Sequence changes in a nanobody modelled against an HTH cro/C1-type domain-containing protein

Target, HTH cro/C1-type domain-containing protein (possibly one domain of it): MKNRIKEFRKKFAISQDYLAKKCDVSRQTINAIENDRYDPELKLAFKISKVFKKKVDDIFEYKAL
Starting nanobody, 122 residues, the first parent sequence: QVQLQESGGGLVQAGGSLRLSCAASGTISSYFAMGWYRQAPGKEREFVATIYSSGGTNYADSVKGRFTISRDNAKNTVYLQMNSLKPEDTAVYYCAVDSDDGPYYDDDYAYWGQGTQVTVSS

In silico complex, binder last:
Amino acid sequence: MKNRIKEFRKKFAISQDYLAKKCDVSRQTINAIENDRYDPELKLAFKISKVFKKKVDDIFEYKAL
Amino acid sequence: QVQLQESGGGLVQAGGSLRLSCAASGTISSYFAMGWYRQAPGKEREFVATIYSSGGTNYADSVKGRFTISRDNAKNTVYLQMNSLKPEDTAVYYCAVDSDDGPYYDDDYAYWGQGTQVTVSS
Repeated sequence: MKNRIKEFRKKFAISQDYLAKKCDVSRQTINAIENDRYDPELKLAFKISKVFKKKVDDIFEYKAL
Repeated sequence: QVQLQESGGGLVQAGGSLRLSCAASGTISSYFAMGWYRQAPGKEREFVATIYSSGGTNYADSVKGRFTISRDNAKNTVYLQMNSLKPEDTAVYYCAVDSDDGPYYDDDYAYWGQGTQVTVSS
């Protein structure tokens, strides 16, 4: 799933490790999601978005026909 | 427990400036984020600005370039410098602290201040 996690992490000076801590997941999980290797569960997508003070749709993109 | 005390609100003419302060009991640097929200009469509370424990800042689009959030760890205080104020900035401004550690994000913030009124006249 395409996302803007890296963009916002750099903009707000947030590390993957810090984001993982606030979302109660491993840094490896954040890294995998950030690099499109793993799709987050809906609850985790909301947690990540709340850290950035953004809507889920501002961070994650799912294209359907 | 964290207790938050806002100050610096008041009446100001459009184009003017105010500086809000929020003093926190406890060590502010141990919190994930500290920030400002505002609520105008009849409207939902809206995000204004946050400063993360890393020092990174995040602003609502409506205030970018006009408002600046900063903090002073020695005083356990976060500030909101509000420049080029507009009548639409009229609201009660709330300081908020996001919990530094916890699996719990239902409403984002563990602690809220009582609010300070900002009124911008035209």

Residues are numbered sequentially along each chain shown, so nanobody positions may differ from standard antibody schemes. Every structure and binding outcome here is computed from a modelled interface, not measured. Each mutant is compared with the current parent sequence, and a swap is carried forward only if it is predicted to improve on that parent.

The modelled site on the target combines greasy side chains, including Phe12, Ile14 and Val51, with several lysines. In the starting nanobody, CDR2 supplies Tyr52, which packs against target Phe12 and Ile14 and whose side chain hydrogen-bonds to the backbone of Val51. Ser54 hydrogen-bonds to the backbone of Ala13, and Asn58 to that of Phe52. Thr50 and the framework residue Phe47 lie against Lys53. In CDR3, Asp108 forms a salt bridge with Lys50, Tyr105 packs on Lys47, and the backbone of Asp100 hydrogen-bonds to Lys22. The binder's Lys64 sits close to target Lys11 and Lys54, a mild clash of like charges.

Mutant 1. Phenylalanine 32 to glutamate, in CDR1, is predicted to be damaging. In the parent sequence, Phe32 makes only slight contact with target Tyr18 and Lys22. The model gives no reliable placement for the mutant, so its contacts are unknown. A likely reason is that a charged side chain replaces an aromatic one beside Tyr18, and the nearby lysine does not make up for it.

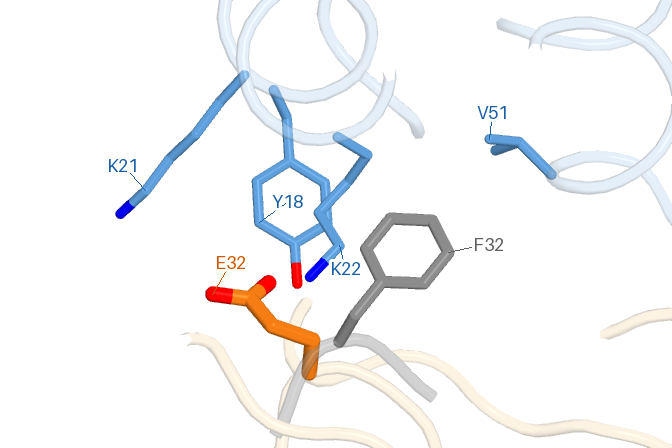
Phenylalanine 32 (gray) to glutamate (orange), laid onto the earlier design's pose, with target residues Tyr18, Lys21, Lys22 and Val51 in blue. These views use one predicted model apiece and draw its polar contacts as dashes; the text goes by what most predictions agree on, which may be fewer bonds.

Mutant 2. The swap of asparagine 58 to tyrosine, in CDR2, is predicted to weaken binding. Asn58 packs on target Phe12, and its side chain hydrogen-bonds to the backbone of Phe52. No trustworthy pose emerges with tyrosine. The larger ring probably cannot take the place of the compact amide.

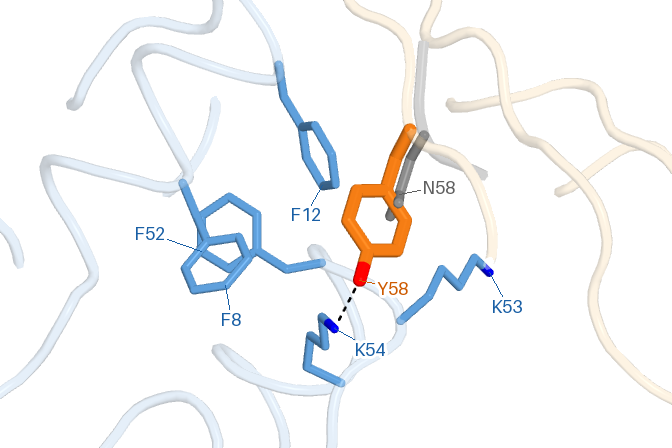
Asparagine 58 to tyrosine, with target residues Phe8, Phe12, Phe52, Lys53 and Lys54.

Mutant 3. With phenylalanine 32 to aspartate, predicted affinity decreases. The parent residue is the same lightly placed aromatic near Tyr18 and Lys22, and again the mutant's own contacts cannot be read from the model. Aspartate is shorter than glutamate but equally charged, so loss of the apolar ring remains the simplest inference.

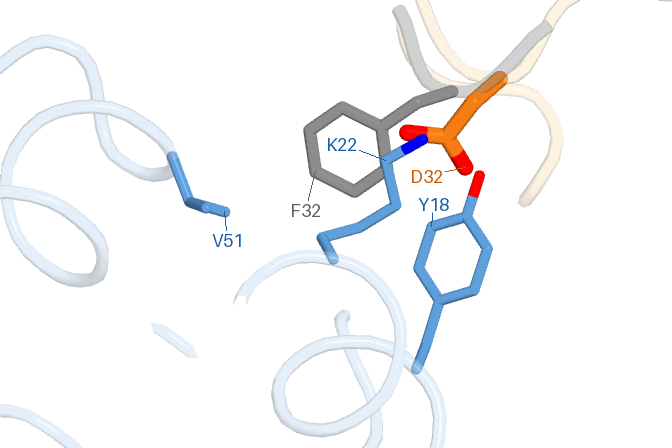
Phenylalanine 32 to aspartate, laid onto the earlier design's pose, with target residues Tyr18, Lys22 and Val51.

Mutant 4. Tyrosine 52 to isoleucine, in CDR2, is predicted to be deleterious. Tyr52 joins packing on Phe12 and Ile14 to a side-chain hydrogen bond with the backbone of Val51. The isoleucine version has no dependable pose. Isoleucine is greasy enough for the site but has no polar group to form that hydrogen bond, which may explain the loss.

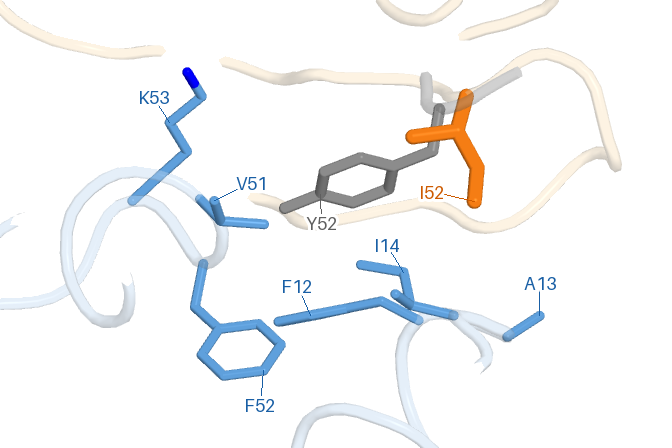
Tyrosine 52 to isoleucine, laid onto the earlier design's pose, with target residues Phe12, Ala13, Ile14, Val51, Phe52 and Lys53.

Mutant 5. Asparagine 58 to glutamate is predicted to be unfavorable. The parent sequence again relies on Asn58 for packing on Phe12 and a hydrogen bond to the backbone of Phe52. How glutamate would sit is unresolved. It is polar, but it brings a negative charge next to Phe12, where a neutral amide seems to suit better.

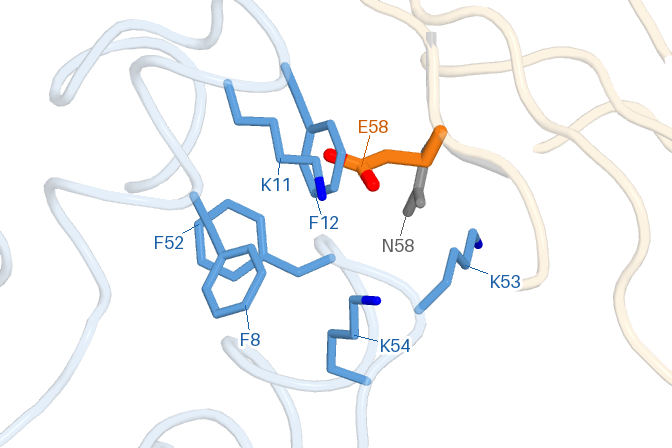
Asparagine 58 to glutamate, laid onto the earlier design's pose, with target residues Phe8, Lys11, Phe12, Phe52, Lys53 and Lys54.

Mutant 6. Aspartate 98 to glutamate, in CDR3, is predicted to be beneficial, and it enters the parent sequence. Asp98 has no steady contact with the target, whereas Glu98 forms a salt bridge with Lys53. The charge is unchanged, so the extra length of glutamate probably lets it reach the lysine. Elsewhere in CDR3, the backbones of Gly102 and Tyr104 gain hydrogen bonds to Lys22, and Tyr104 packs on Val51; these shifts may contribute too.

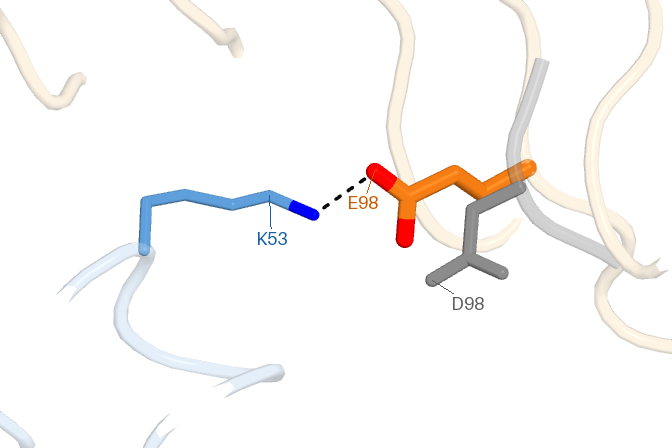
Aspartate 98 to glutamate, with target residue Lys53.

Mutant 7. The swap of tyrosine 52 to phenylalanine is predicted to be strongly damaging. Phenylalanine keeps the aromatic ring and removes only the hydroxyl, so the hydrogen bond to the backbone of Val51 can no longer form. The model does not settle on a pose, but the small size of the change suggests that this hydroxyl matters a great deal.

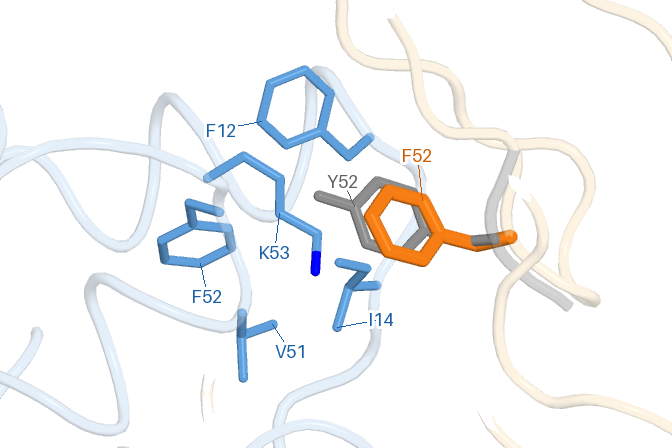
Tyrosine 52 to phenylalanine, laid onto the earlier design's pose, with target residues Phe12, Ile14, Val51, Phe52 and Lys53.

Mutant 8. Threonine 50 to serine, in CDR2, brings a large drop in predicted affinity. Thr50 packs on target Lys53. Serine retains the hydroxyl but lacks threonine's methyl group, and the modelled complex is no longer confident. The missing methyl may cost packing against the lysine, although such a large effect from so small a change is not fully explained by the contacts.

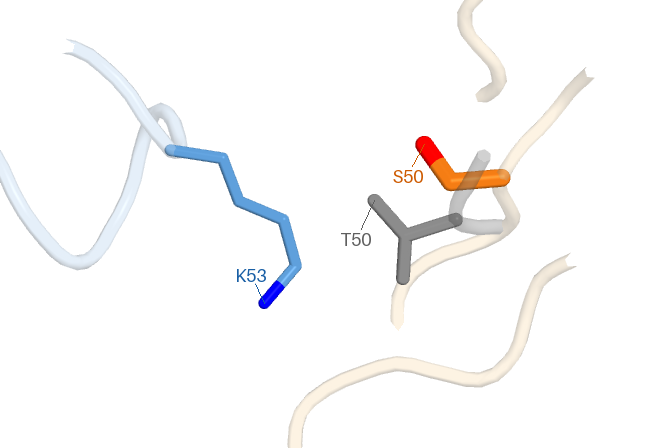
Threonine 50 to serine, with target residue Lys53.

Mutant 9. Tyrosine 52 to arginine is predicted to be highly deleterious. The parent residue packs on Phe12 and Ile14 and bonds to the backbone of Val51. Arginine's position is left uncertain by the model. Its positive charge is probably a poor match for a greasy pocket with Lys53 close by.

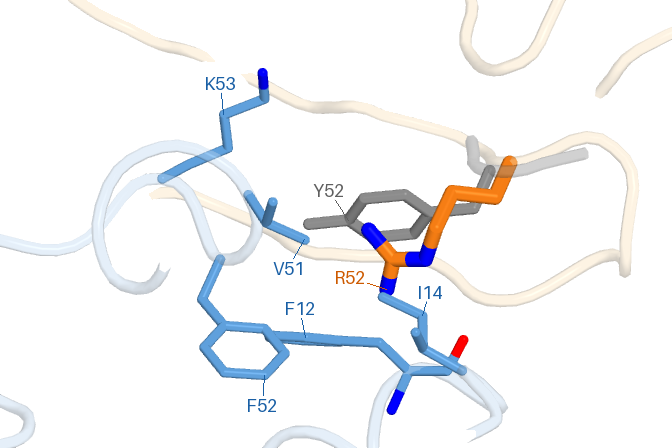
Tyrosine 52 to arginine, laid onto the earlier design's pose, with target residues Phe12, Ile14, Val51, Phe52 and Lys53.

Mutant 10. Aspartate 100 to tryptophan, in CDR3, is predicted to strengthen binding by a wide margin, and it joins Glu98 in the parent sequence. Asp100 only grazes Tyr18, Lys21 and Lys22; Trp100 packs on all three. Its broad aromatic surface probably accounts for much of the gain. CDR2 also shifts: Tyr52 now packs on Val51, the Ser53 backbone hydrogen-bonds to Tyr18, and Ser54 packs on Tyr18. In exchange, Ser54 loses a hydrogen bond to the Phe12 backbone and its packing on Ala13, and Gly102 loses its bond to Lys22.

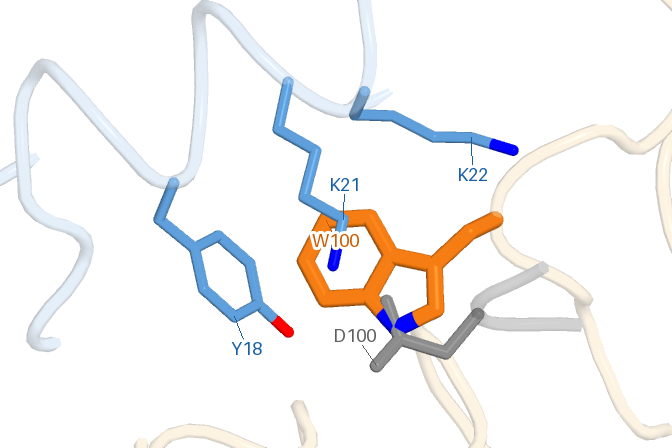
Aspartate 100 to tryptophan, with target residues Tyr18, Lys21 and Lys22.

Mutant 11. The swap of threonine 50 to isoleucine is predicted to be neutral, and the parent sequence stays unchanged. Isoleucine packs on Lys53 just as threonine does. Tyr37 gains a hydrogen bond to Lys53 and Tyr52 gains packing on Tyr18, yet neither shows up as a predicted benefit. Retaining a branched side chain against the lysine may be enough to hold affinity level.

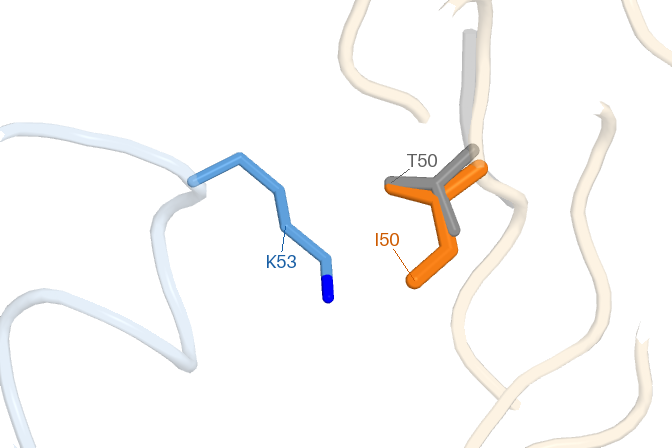
Threonine 50 to isoleucine, with target residue Lys53.

Mutant 12. Glycine 56 to glutamine, in CDR2, is predicted to be severely damaging. Gly56 has only a light touch on Phe12 and Ala13, and no convincing pose is found for the mutant. Glycine has no side chain, so the likeliest problem is that glutamine needs room that this close approach does not offer.

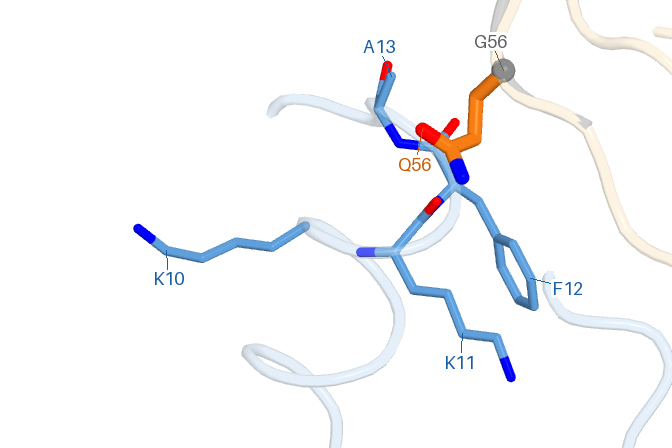
Glycine 56 to glutamine, laid onto the earlier design's pose, with target residues Lys10, Lys11, Phe12 and Ala13.

Mutant 13. Tyrosine 52 to arginine, made this time alongside Glu98 and Trp100, is predicted to weaken binding greatly. Tyr52 now packs on Val51 as well as Phe12 and Ile14, and still bonds to the Val51 backbone. Arginine again yields no clear pose. The altered CDR3 does not make the position tolerant of a positive charge.

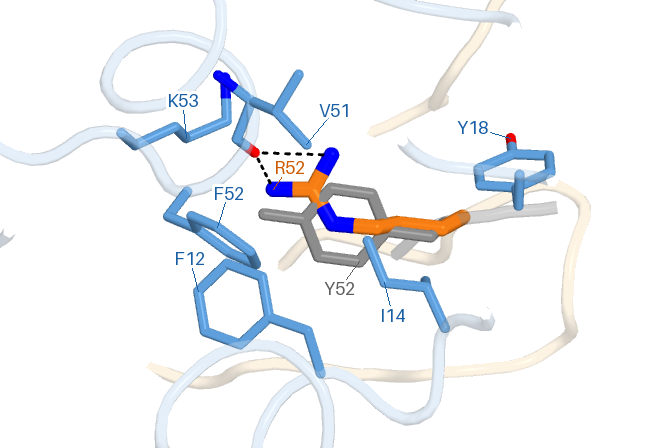
Tyrosine 52 to arginine, with target residues Phe12, Ile14, Tyr18, Val51, Phe52 and Lys53.

Mutant 14. With serine 54 to aspartate, in CDR2, predicted affinity falls sharply. Ser54 hydrogen-bonds to the backbone of Ala13 and packs on Tyr18. The contacts of aspartate remain undefined. A negative charge is probably unwelcome on a surface made largely of Ala13, Ile14 and Tyr18.

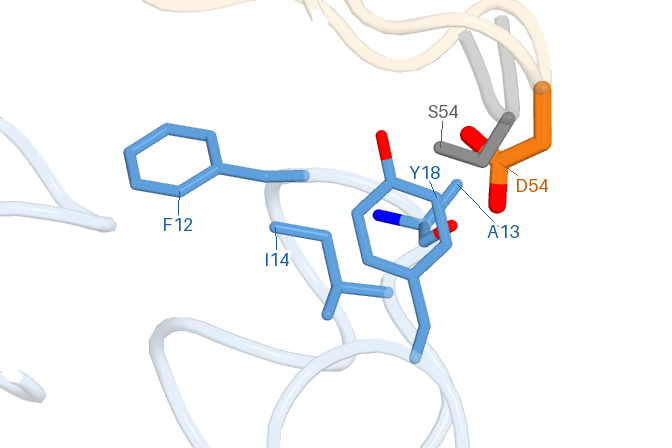
Serine 54 to aspartate, laid onto the earlier design's pose, with target residues Phe12, Ala13, Ile14 and Tyr18.

Mutant 15. Serine 99 to glutamine, in CDR3, is predicted to be tolerated, with no real change in affinity, and it is not carried forward. Residue 99 meets the target through a backbone hydrogen bond to Lys22, which is present before and after the swap. Since the side chain is not part of that contact, its identity probably matters little.

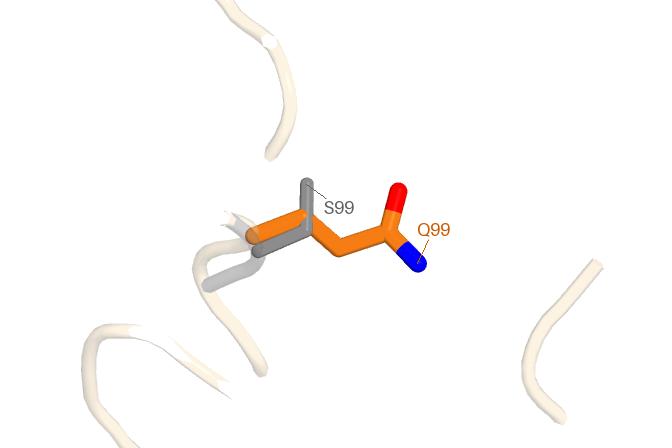
Serine 99 to glutamine, with no target residue close enough to be drawn.

Mutant 16. The swap of serine 54 to isoleucine is predicted to be advantageous, and it is kept in the parent sequence. Ser54 gives up its hydrogen bond to the Ala13 backbone, while Ile54 packs on both Ile14 and Tyr18. Tyr52 also comes to pack on Tyr18. Greasy contact appears to be worth more here than the lost polar one.

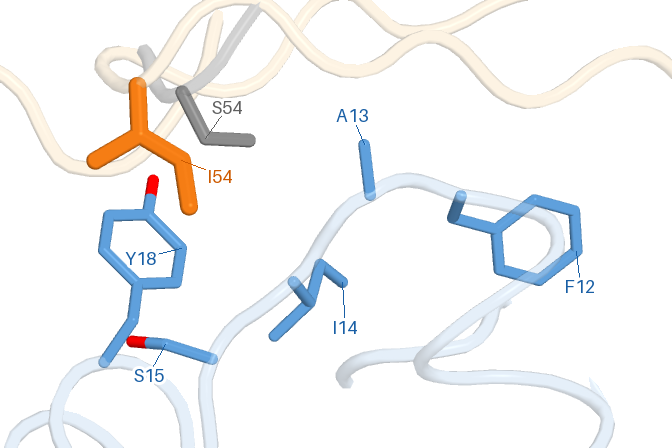
Serine 54 to isoleucine, with target residues Phe12, Ala13, Ile14, Ser15 and Tyr18.

Mutant 17. Isoleucine 54 to glycine is predicted to be very damaging. Ile54 packs on Ile14 and Tyr18; glycine keeps only a faint contact with Tyr18. Removing the whole side chain removes the apolar surface, the most direct explanation for the loss.

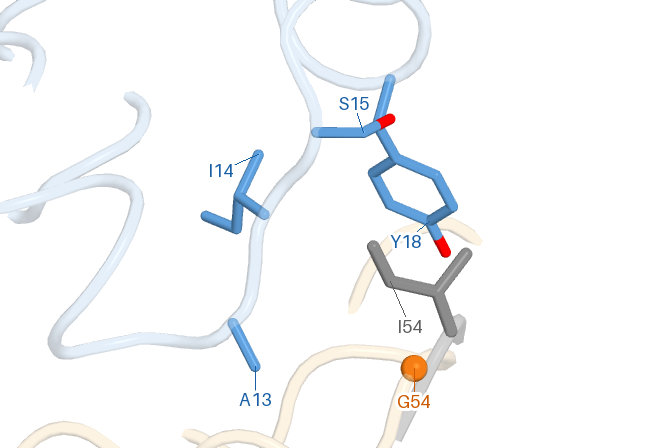
Isoleucine 54 to glycine, with target residues Ala13, Ile14, Ser15 and Tyr18.

The best design overall is therefore the parent sequence left after mutant 16. It carries Glu98, Trp100 and Ile54, and its predicted binding is much stronger than that of the starting nanobody.

Final nanobody: QVQLQESGGGLVQAGGSLRLSCAASGTISSYFAMGWYRQAPGKEREFVATIYSIGGTNYADSVKGRFTISRDNAKNTVYLQMNSLKPEDTAVYYCAVESWDGPYYDDDYAYWGQGTQVTVSS

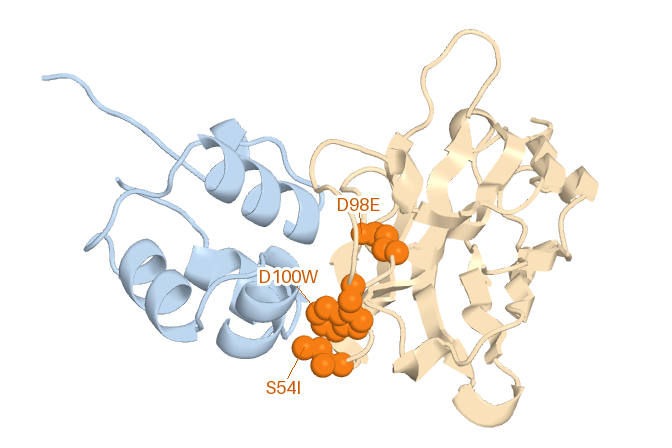
The whole final complex, with the target in pale blue, the nanobody in pale orange, and the side chains that differ from the start as orange spheres.

What this target wants from a binder, as far as the predictions go, is apolar and aromatic surface set against its greasy patch, with acidic groups placed to meet its lysines.

In CDR2, position 52 favors tyrosine: isoleucine, phenylalanine and arginine are all predicted to be worse, which points to a need for both the ring and its hydroxyl. Position 54 favors a greasy side chain against Ile14 and Tyr18; isoleucine is predicted to beat serine, while aspartate and glycine do badly. Position 58 favors asparagine over tyrosine or glutamate. Position 50 accepts threonine or isoleucine against Lys53 but not serine, and position 56 is best left as glycine, at least in preference to glutamine.

In CDR3, position 100 favors the broad ring of tryptophan across Tyr18, Lys21 and Lys22. Position 98 favors glutamate, long enough to pair with Lys53, though other contacts changed along with both swaps. Position 99 appears free to vary, judging by one substitution. In the final model, Asp107 also forms a salt bridge with Lys50, but no mutant tests it.

In CDR1, position 32 favors phenylalanine over either acid. The general caution is that lysines nearby do not make every acidic swap helpful: the predictions favor acids that reach a lysine, as Glu98 does, and disfavor those that displace an apolar or hydrogen-bonding residue at the core of the site.